# Designing a minibinder for an acylphosphatase-like domain

A tyrosine sits in the middle of a β-strand on the target, with a phenylalanine beside it and a tryptophan further along. The target is an acylphosphatase-like domain-containing protein from Candidatus Nomurabacteria, and the 83-residue minibinder starts with its second strand paired to this one. All structures and changes in binding here are computed, with none measured experimentally.

Target sequence: MLRRIESGISAKSLEPSYLSWVKSCAVQLGLKGVAFIKSDGSVKVIAEGEDKNLTVFAKKIGKYNFLSPLENFYVKWEETIGEFKEFAVTTGQ

Starting binder: QKSFSMMDLRVTDSYGKEWEFYGFKRFFENADFENEEEAEEEFLEYIKEIVYEINDEEPDEDFLEEALEKFKEKLKEAKKELQ

Here is the predicted structure of the unmutated complex.
Amino acid sequence: MLRRIESGISAKSLEPSYLSWVKSCAVQLGLKGVAFIKSDGSVKVIAEGEDKNLTVFAKKIGKYNFLSPLENFYVKWEETIGEFKEFAVTTGQ
Amino acid sequence: QKSFSMMDLRVTDSYGKEWEFYGFKRFFENADFENEEEAEEEFLEYIKEIVYEINDEEPDEDFLEEALEKFKEKLKEAKKELQ
């Protein structure tokens, strides 16, 4: 079943490599979407794909070995709208 | 640590969308356990901010009641583990 998640991740200090890690996980799981750093320093992730793979993905991105403790992590589950053709890391546009 | 990774709260909004909230360790560290009302207020403000950011509206009362009820259960469990 195809679904969509919107997720936010914040920590006191996020590593520069986190976004590429998120993209790598999404590609391995066949997910489409986008990840970017917001102006407040938190990461936003939007992903679409099979619900079982999205579940694995959400667990992976929340369990990254952060140098700083994770402060906040949320996931909103939504119906897929087929917005993406690939998974991309962007500059917040 | 281990209790942090097991502390997920799941709430369904009035649009039928499921929300999962993680990372509540700071609420338990700041909770005096004798000032649980303060921790509850901080938790509710956190939830309101996130929902408002994503939905562009405040969560309804049923959402807040369910979230708070689950938070209170987690707080009670954490309190027992420390005793």

Mutations are always in the binder. Each candidate is built from and compared with the working design, the best so far.

## Candidate 1

Q: On the binder's pairing strand, Lys17 and Trp19 rest against target Lys76, while Glu18 forms a backbone hydrogen bond with target Trp77. What does Lys17Arg + Glu18Tyr + Trp19Gln do?

A: The predicted effect is strongly negative. No reliable binding pose emerges, so the new contacts are unknown, and no single mutation can be blamed.

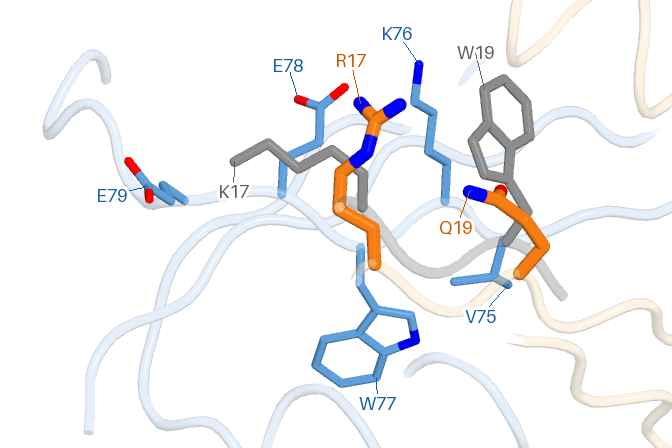
Lys17Arg and Trp19Gln near target Lys76, Trp77 and Glu79, with old side chains gray, new ones orange and target residues blue. Here and below, any dashes link polar atoms that lie close in one sampled model; only those that persist from model to model count as bonds in the text.

## Candidate 2

Q: Ile50, in the binder's second helix, lies against target Tyr74. How does Ile50Met fare?

A: It comes out behind in the prediction, with the binder's placement uncertain. Methionine is also hydrophobic, but its long, flexible chain may support the ring less well than a compact, branched one.

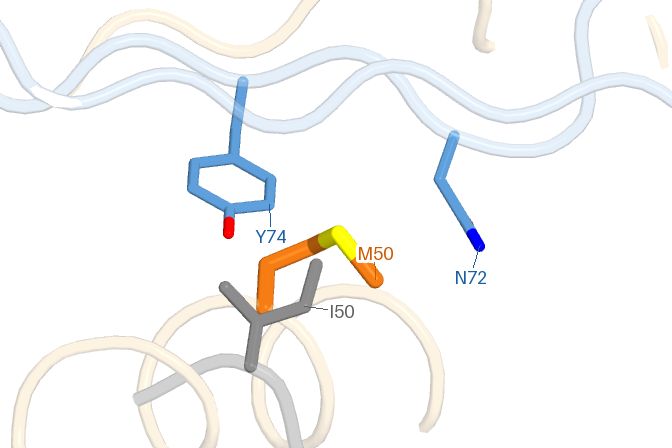
Ile50Met beside target Asn72 and Tyr74.

## Candidate 3

Q: Arg26, in the binder's first helix, hydrogen-bonds to target Asn72 and the backbone of target Glu71. What follows from Arg26His?

A: This candidate is expected to be a weaker binder, and no dependable pose is found. Histidine probably lacks the reach to replace arginine's hydrogen bonds.

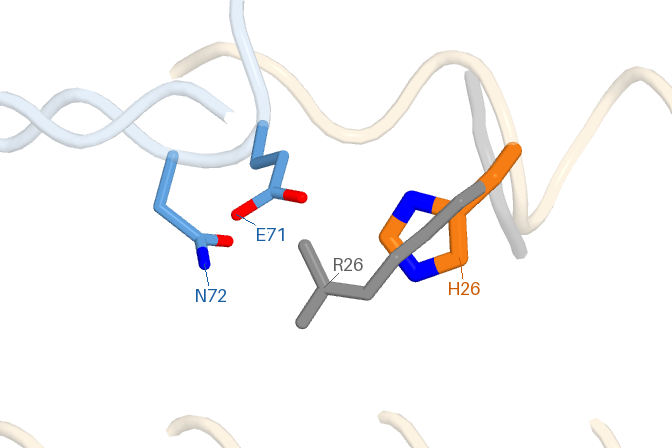
Arg26His beside target Glu71 and Asn72.

## Candidate 4

Q: Binder Glu20 pairs through its backbone with target Val75, and also hydrogen-bonds to and leans on target Trp77. What is the effect of Glu20Val?

A: It is predicted to be helpful and joins the working design. Val20 keeps the backbone bond but gives up the Trp77 contacts, so the contacts alone do not explain the gain. Valine's preference for β-strands may steady the pairing.

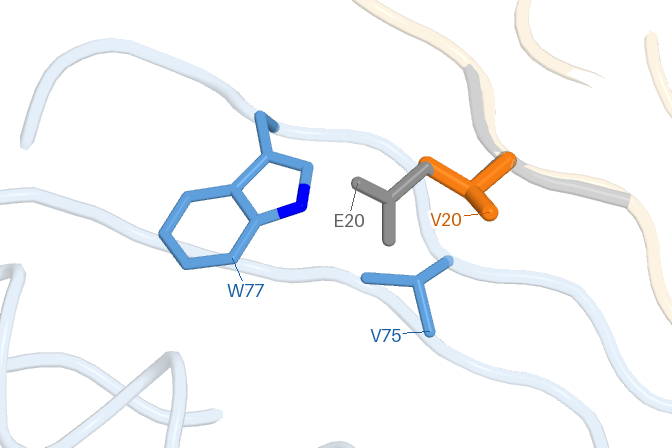
Glu20Val beside target Val75 and Trp77.

## Candidate 5

Q: Glu53, in the binder's second helix, forms a salt bridge with target Lys38. How does Glu53Trp compare?

A: It falls far behind in the prediction, without a trustworthy pose. Tryptophan cannot form the salt bridge, and its bulk may also crowd the interface.

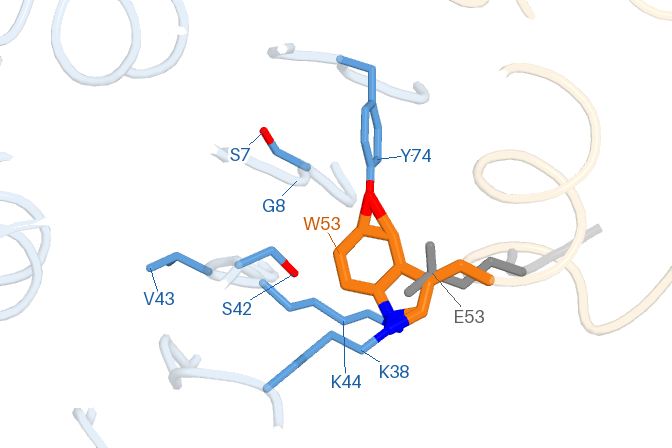
Glu53Trp near target Lys38, Lys44 and Tyr74.

## Candidate 6

Q: Binder Tyr22 pairs with and packs against target Phe73. In the second helix, Tyr46 touches target Asn72 and Asn55 hydrogen-bonds to target Lys76. What about Tyr22Phe + Tyr46Trp + Asn55Asp?

A: The predicted effect is negative, and the set is dropped. Phe22 preserves the Phe73 contacts, Trp46 both touches and hydrogen-bonds to Asn72, and Asp55 makes a salt bridge with Lys76. These favorable-looking contacts do not account for the loss.

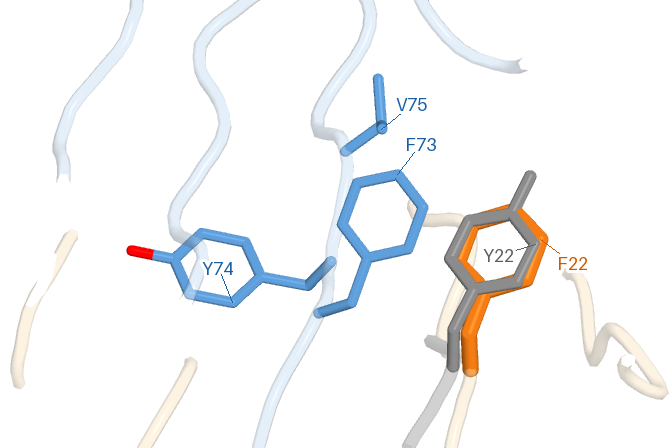
Tyr22Phe beside target Phe73, Tyr74 and Val75.

## Candidate 7

Q: In the working design, strand residue Lys17 lies against target Lys76 and forms a salt bridge with target Glu79. What does Lys17Ile do?

A: It is predicted to be very harmful, and the binder has no clear placement. A branched hydrocarbon side chain may be a poor match for these charged neighbors.

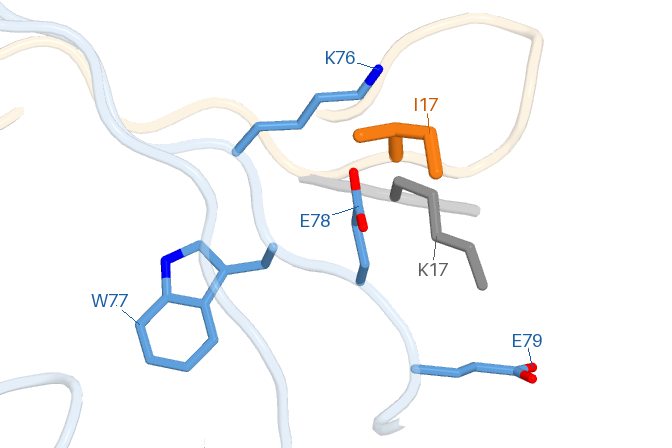
Lys17Ile near target Lys76, Glu78 and Glu79.

## Candidate 8

Q: Starting from the same Lys17, with its contacts to target Lys76 and Glu79, how does Lys17Asn fare?

A: It comes out ahead in the prediction and is carried forward. Asn17 nestles against target Lys76 and Glu78, and binder Tyr22 gains contact with target Val75. The salt bridge is evidently dispensable; a neutral, polar side chain may sit more comfortably among mixed charges.

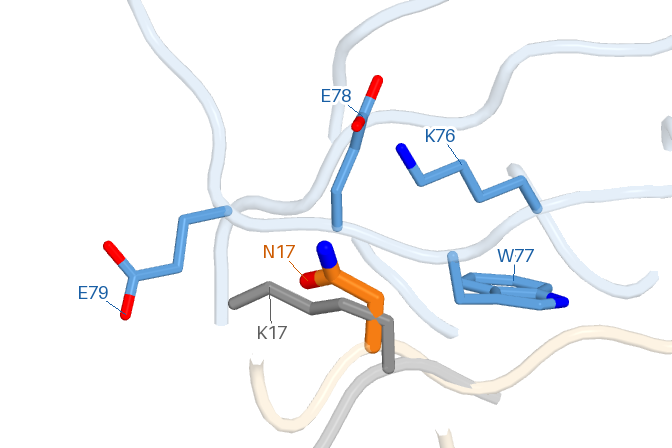
Lys17Asn near target Lys76, Glu78 and Glu79.

## Candidate 9

Q: Binder Asn17 touches target Lys76 and Glu78, Tyr22 pairs with target Phe73 and touches it and Val75, and helix residue Ile54 meets target Tyr74 and Lys76. What follows from Asn17Val + Tyr22Lys + Ile54Trp?

A: A much weaker binder is expected, and no credible pose appears. Valine resembles the isoleucine tried at 17, lysine removes a ring, and tryptophan may overfill position 54. Their shares of the loss cannot be separated.

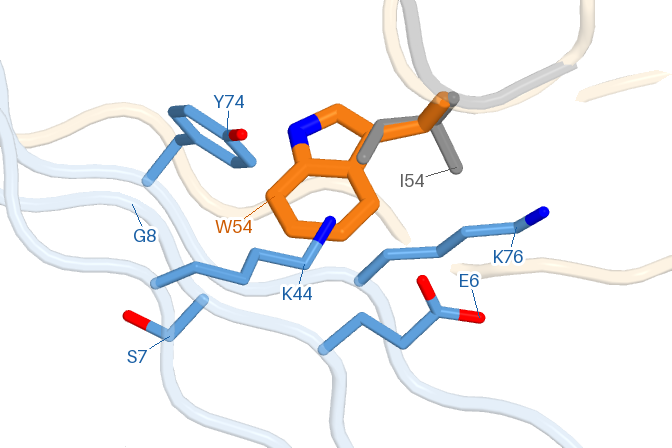
Ile54Trp, laid onto the earlier design's pose, near target Glu6, Lys44, Tyr74 and Lys76.

## Candidate 10

Q: Phe21, on the binder's pairing strand, packs against target Tyr74. What is the effect of Phe21Met?

A: The mutation is predicted to be harmful. Met21 only grazes target Phe73 and Tyr74, suggesting that a thin chain cannot replace the broad face of a ring.

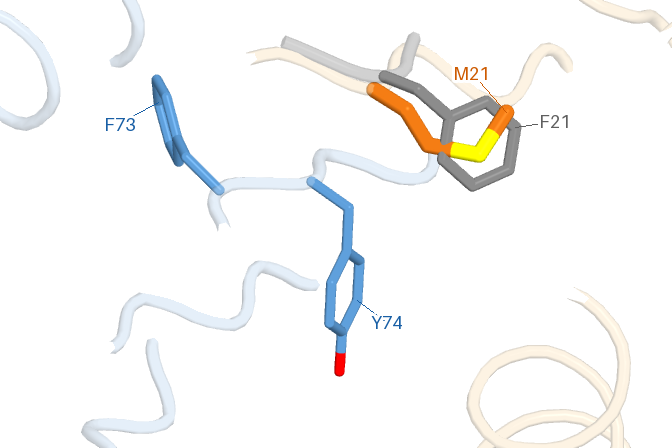
Phe21Met beside target Phe73 and Tyr74.

## Candidate 11

Q: Binder Glu18 pairs through its backbone with target Trp77, Tyr46 now touches and hydrogen-bonds to target Asn72, and Ile54 meets target Tyr74 and Lys76. How does Glu18Leu + Tyr46Trp + Ile54Val compare?

A: The predicted effect is strongly positive, and all three enter the working design. Leu18 keeps the backbone bond and adds packing against Trp77, Trp46 maintains the Asn72 contacts, and Val54 touches only Tyr74. Binder Tyr22 loses contact with target Val75. Covering Trp77 with leucine is a plausible source of the gain, but no mutation here is tested alone.

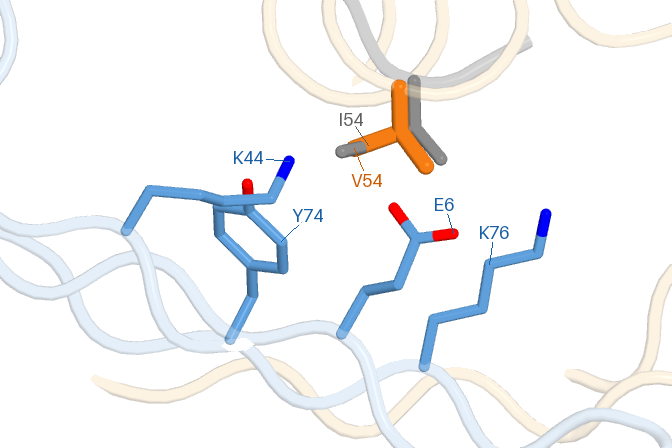
Ile54Val near target Glu6, Lys44, Tyr74 and Lys76.

## Candidate 12

Q: Binder Tyr22 pairs with and lies against target Phe73. In the second helix, Glu49 has no lasting target contact and Ile50 touches target Tyr74. What does Tyr22Glu + Glu49Asp + Ile50Val do?

A: It comes out behind in the prediction. Glu22 and Val50 keep their predecessors' contacts, and Asp49 gains none. However, binder Phe4 and Met6 lose their packing on target Leu70 and Phe73 respectively, and Trp46 loses its hydrogen bond to target Asn72. The cost may therefore lie beyond the mutated positions.

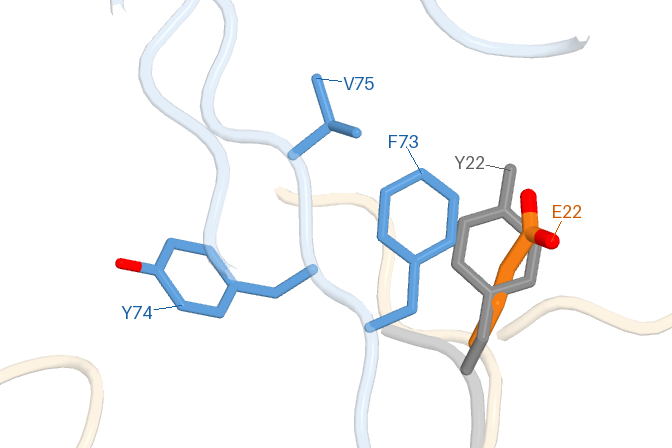
Tyr22Glu beside target Phe73, Tyr74 and Val75.

## Candidate 13

Q: Binder loop residues Tyr15 and Gly23 make no persistent target contact, while Tyr22 pairs with and touches target Phe73. What about Tyr15Asn + Tyr22Glu + Gly23Leu?

A: This set is predicted to be very harmful. Neither new loop residue engages the target, and Glu22 retains the Phe73 contacts. The packing by binder Phe4 and Met6 disappears again, casting suspicion on the shared mutation, Tyr22Glu.

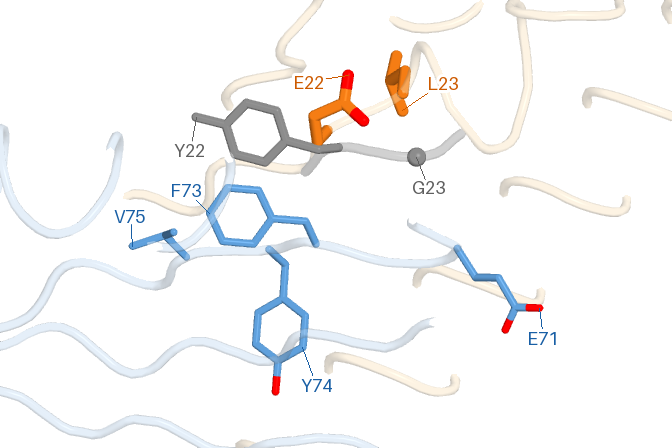
Tyr22Glu and Gly23Leu near target Glu71, Phe73 and Val75.

## Candidate 14

Q: With binder Tyr22 still paired with and resting on target Phe73, how does Tyr22Glu fare alone?

A: A far weaker binder is expected. Glu22 holds its own contacts, yet binder Phe4 parts from target Leu70 and Met6 from Phe73, so this mutation suffices for those losses. The tyrosine ring probably organizes a hydrophobic cluster that a carboxylate disrupts. Why candidate 12 suffers less is unclear.

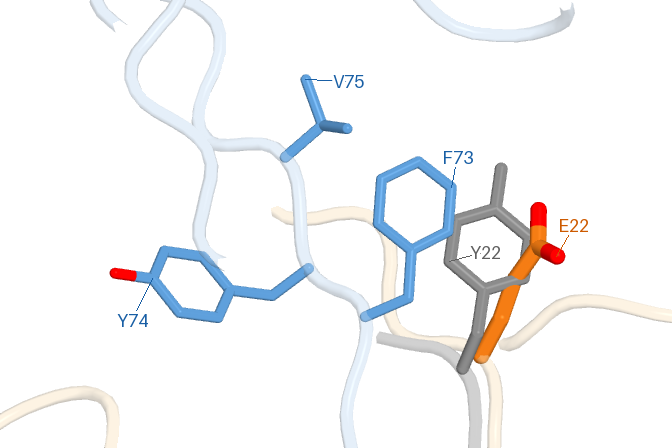
Tyr22Glu alone, beside target Phe73, Tyr74 and Val75.

## Candidate 15

Q: Phe24, in the binder's first helix, has no sustained contact with the target. What follows from Phe24Pro?

A: The predicted effect is negative. Pro24 just brushes target Glu71 and binder Tyr22 regains target Val75, but binder Met6 loses target Phe73. Proline's rigid backbone, or the missing ring, may shift the neighboring residues.

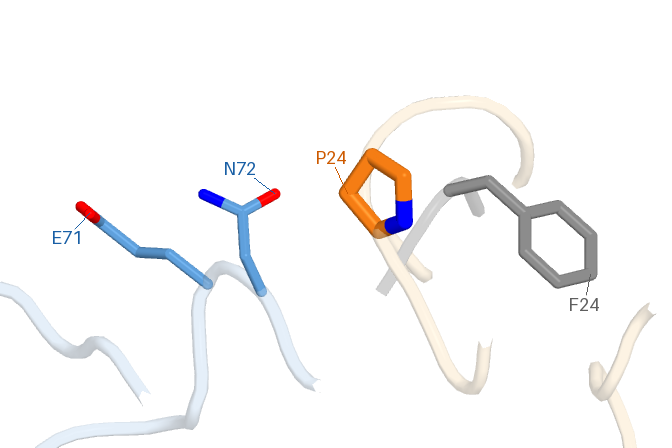
Phe24Pro near target Glu71 and Asn72.

## Candidate 16

Q: Binder Phe21 still rests on target Tyr74. What does Phe21Met do now that the working design includes the mutations from candidate 11?

A: It lands far behind in the prediction. Met21 again makes only glancing contact with target Phe73 and Tyr74. A loss in both backgrounds supports a need for the ring, though the contacts do not explain the larger penalty here.

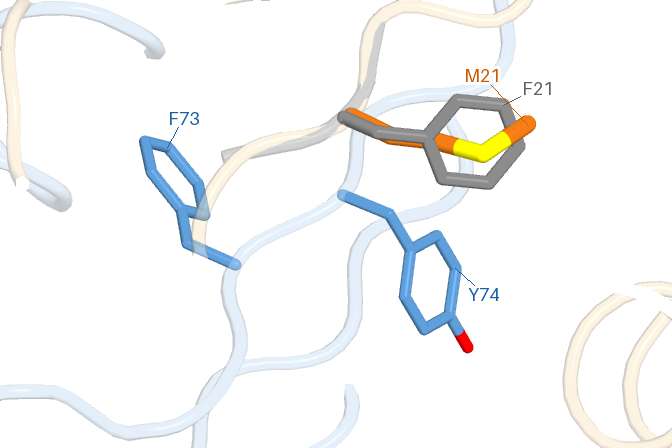
Phe21Met in this working design, beside target Phe73 and Tyr74.

## Candidate 17

Q: Asn17, on the binder's pairing strand, sits against target Lys76 and Glu78. How does Asn17Asp compare?

A: It is expected to be a weaker binder. Asp17 keeps that packing and forms a salt bridge with Lys76, but brings its negative charge close to Glu78. The repulsion may outweigh the attraction.

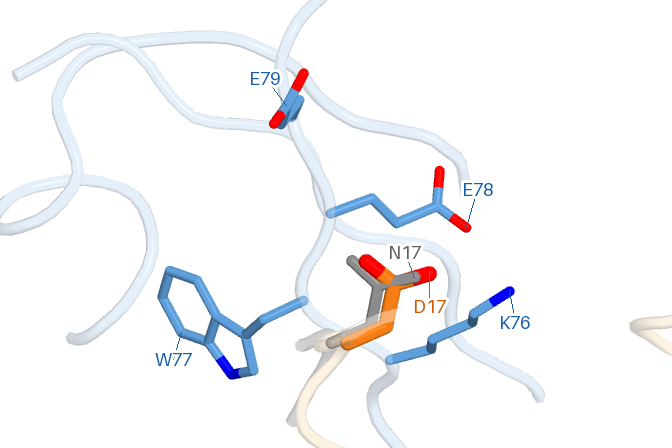
Asn17Asp near target Lys76, Glu78 and Glu79.

## What this target wants

The best design is candidate 11, which carries Lys17Asn + Glu18Leu + Glu20Val + Tyr46Trp + Ile54Val. Its interface is modelled with confidence, and it is predicted to bind far better than the starting design.

Final binder: QKSFSMMDLRVTDSYGNLWVFYGFKRFFENADFENEEEAEEEFLEWIKEIVYEVNDEEPDEDFLEEALEKFKEKLKEAKKELQ

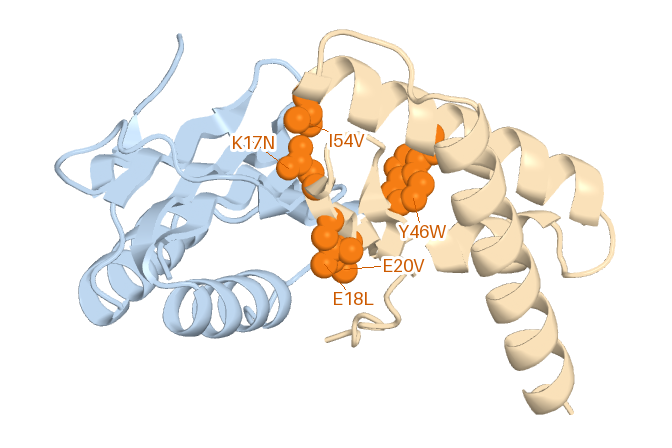
The whole final complex, with the target pale blue, the binder pale orange and side chains that differ from the start as orange spheres.

The predictions favor a binder strand whose positions 18, 20 and 22 pair through the backbone with target Trp77, Val75 and Phe73. Valine is preferred to glutamate at 20, and leucine at 18, covering Trp77, is part of the largest gain. Aromatic rings suit 21, against target Tyr74, and 22, where tyrosine appears to help binder Phe4 and Met6 reach target Leu70 and Phe73. Position 17 does best with neutral, polar asparagine.

From the helices, the favored design sets branched, hydrophobic Ile50 and Val54 against target Tyr74. Around them, long Arg26 reaches target Glu71 and Asn72, Trp46 also meets Asn72, acidic Glu53 pairs with Lys38, and Asn55 hydrogen-bonds to Lys76.

The predictions argue against methionine at 21 or 50, glutamate at 22, proline at 24, histidine at 26, tryptophan at 53, and isoleucine or aspartate at 17. They also give little reason to chase salt bridges with target Lys76, since both candidates that add one come out behind.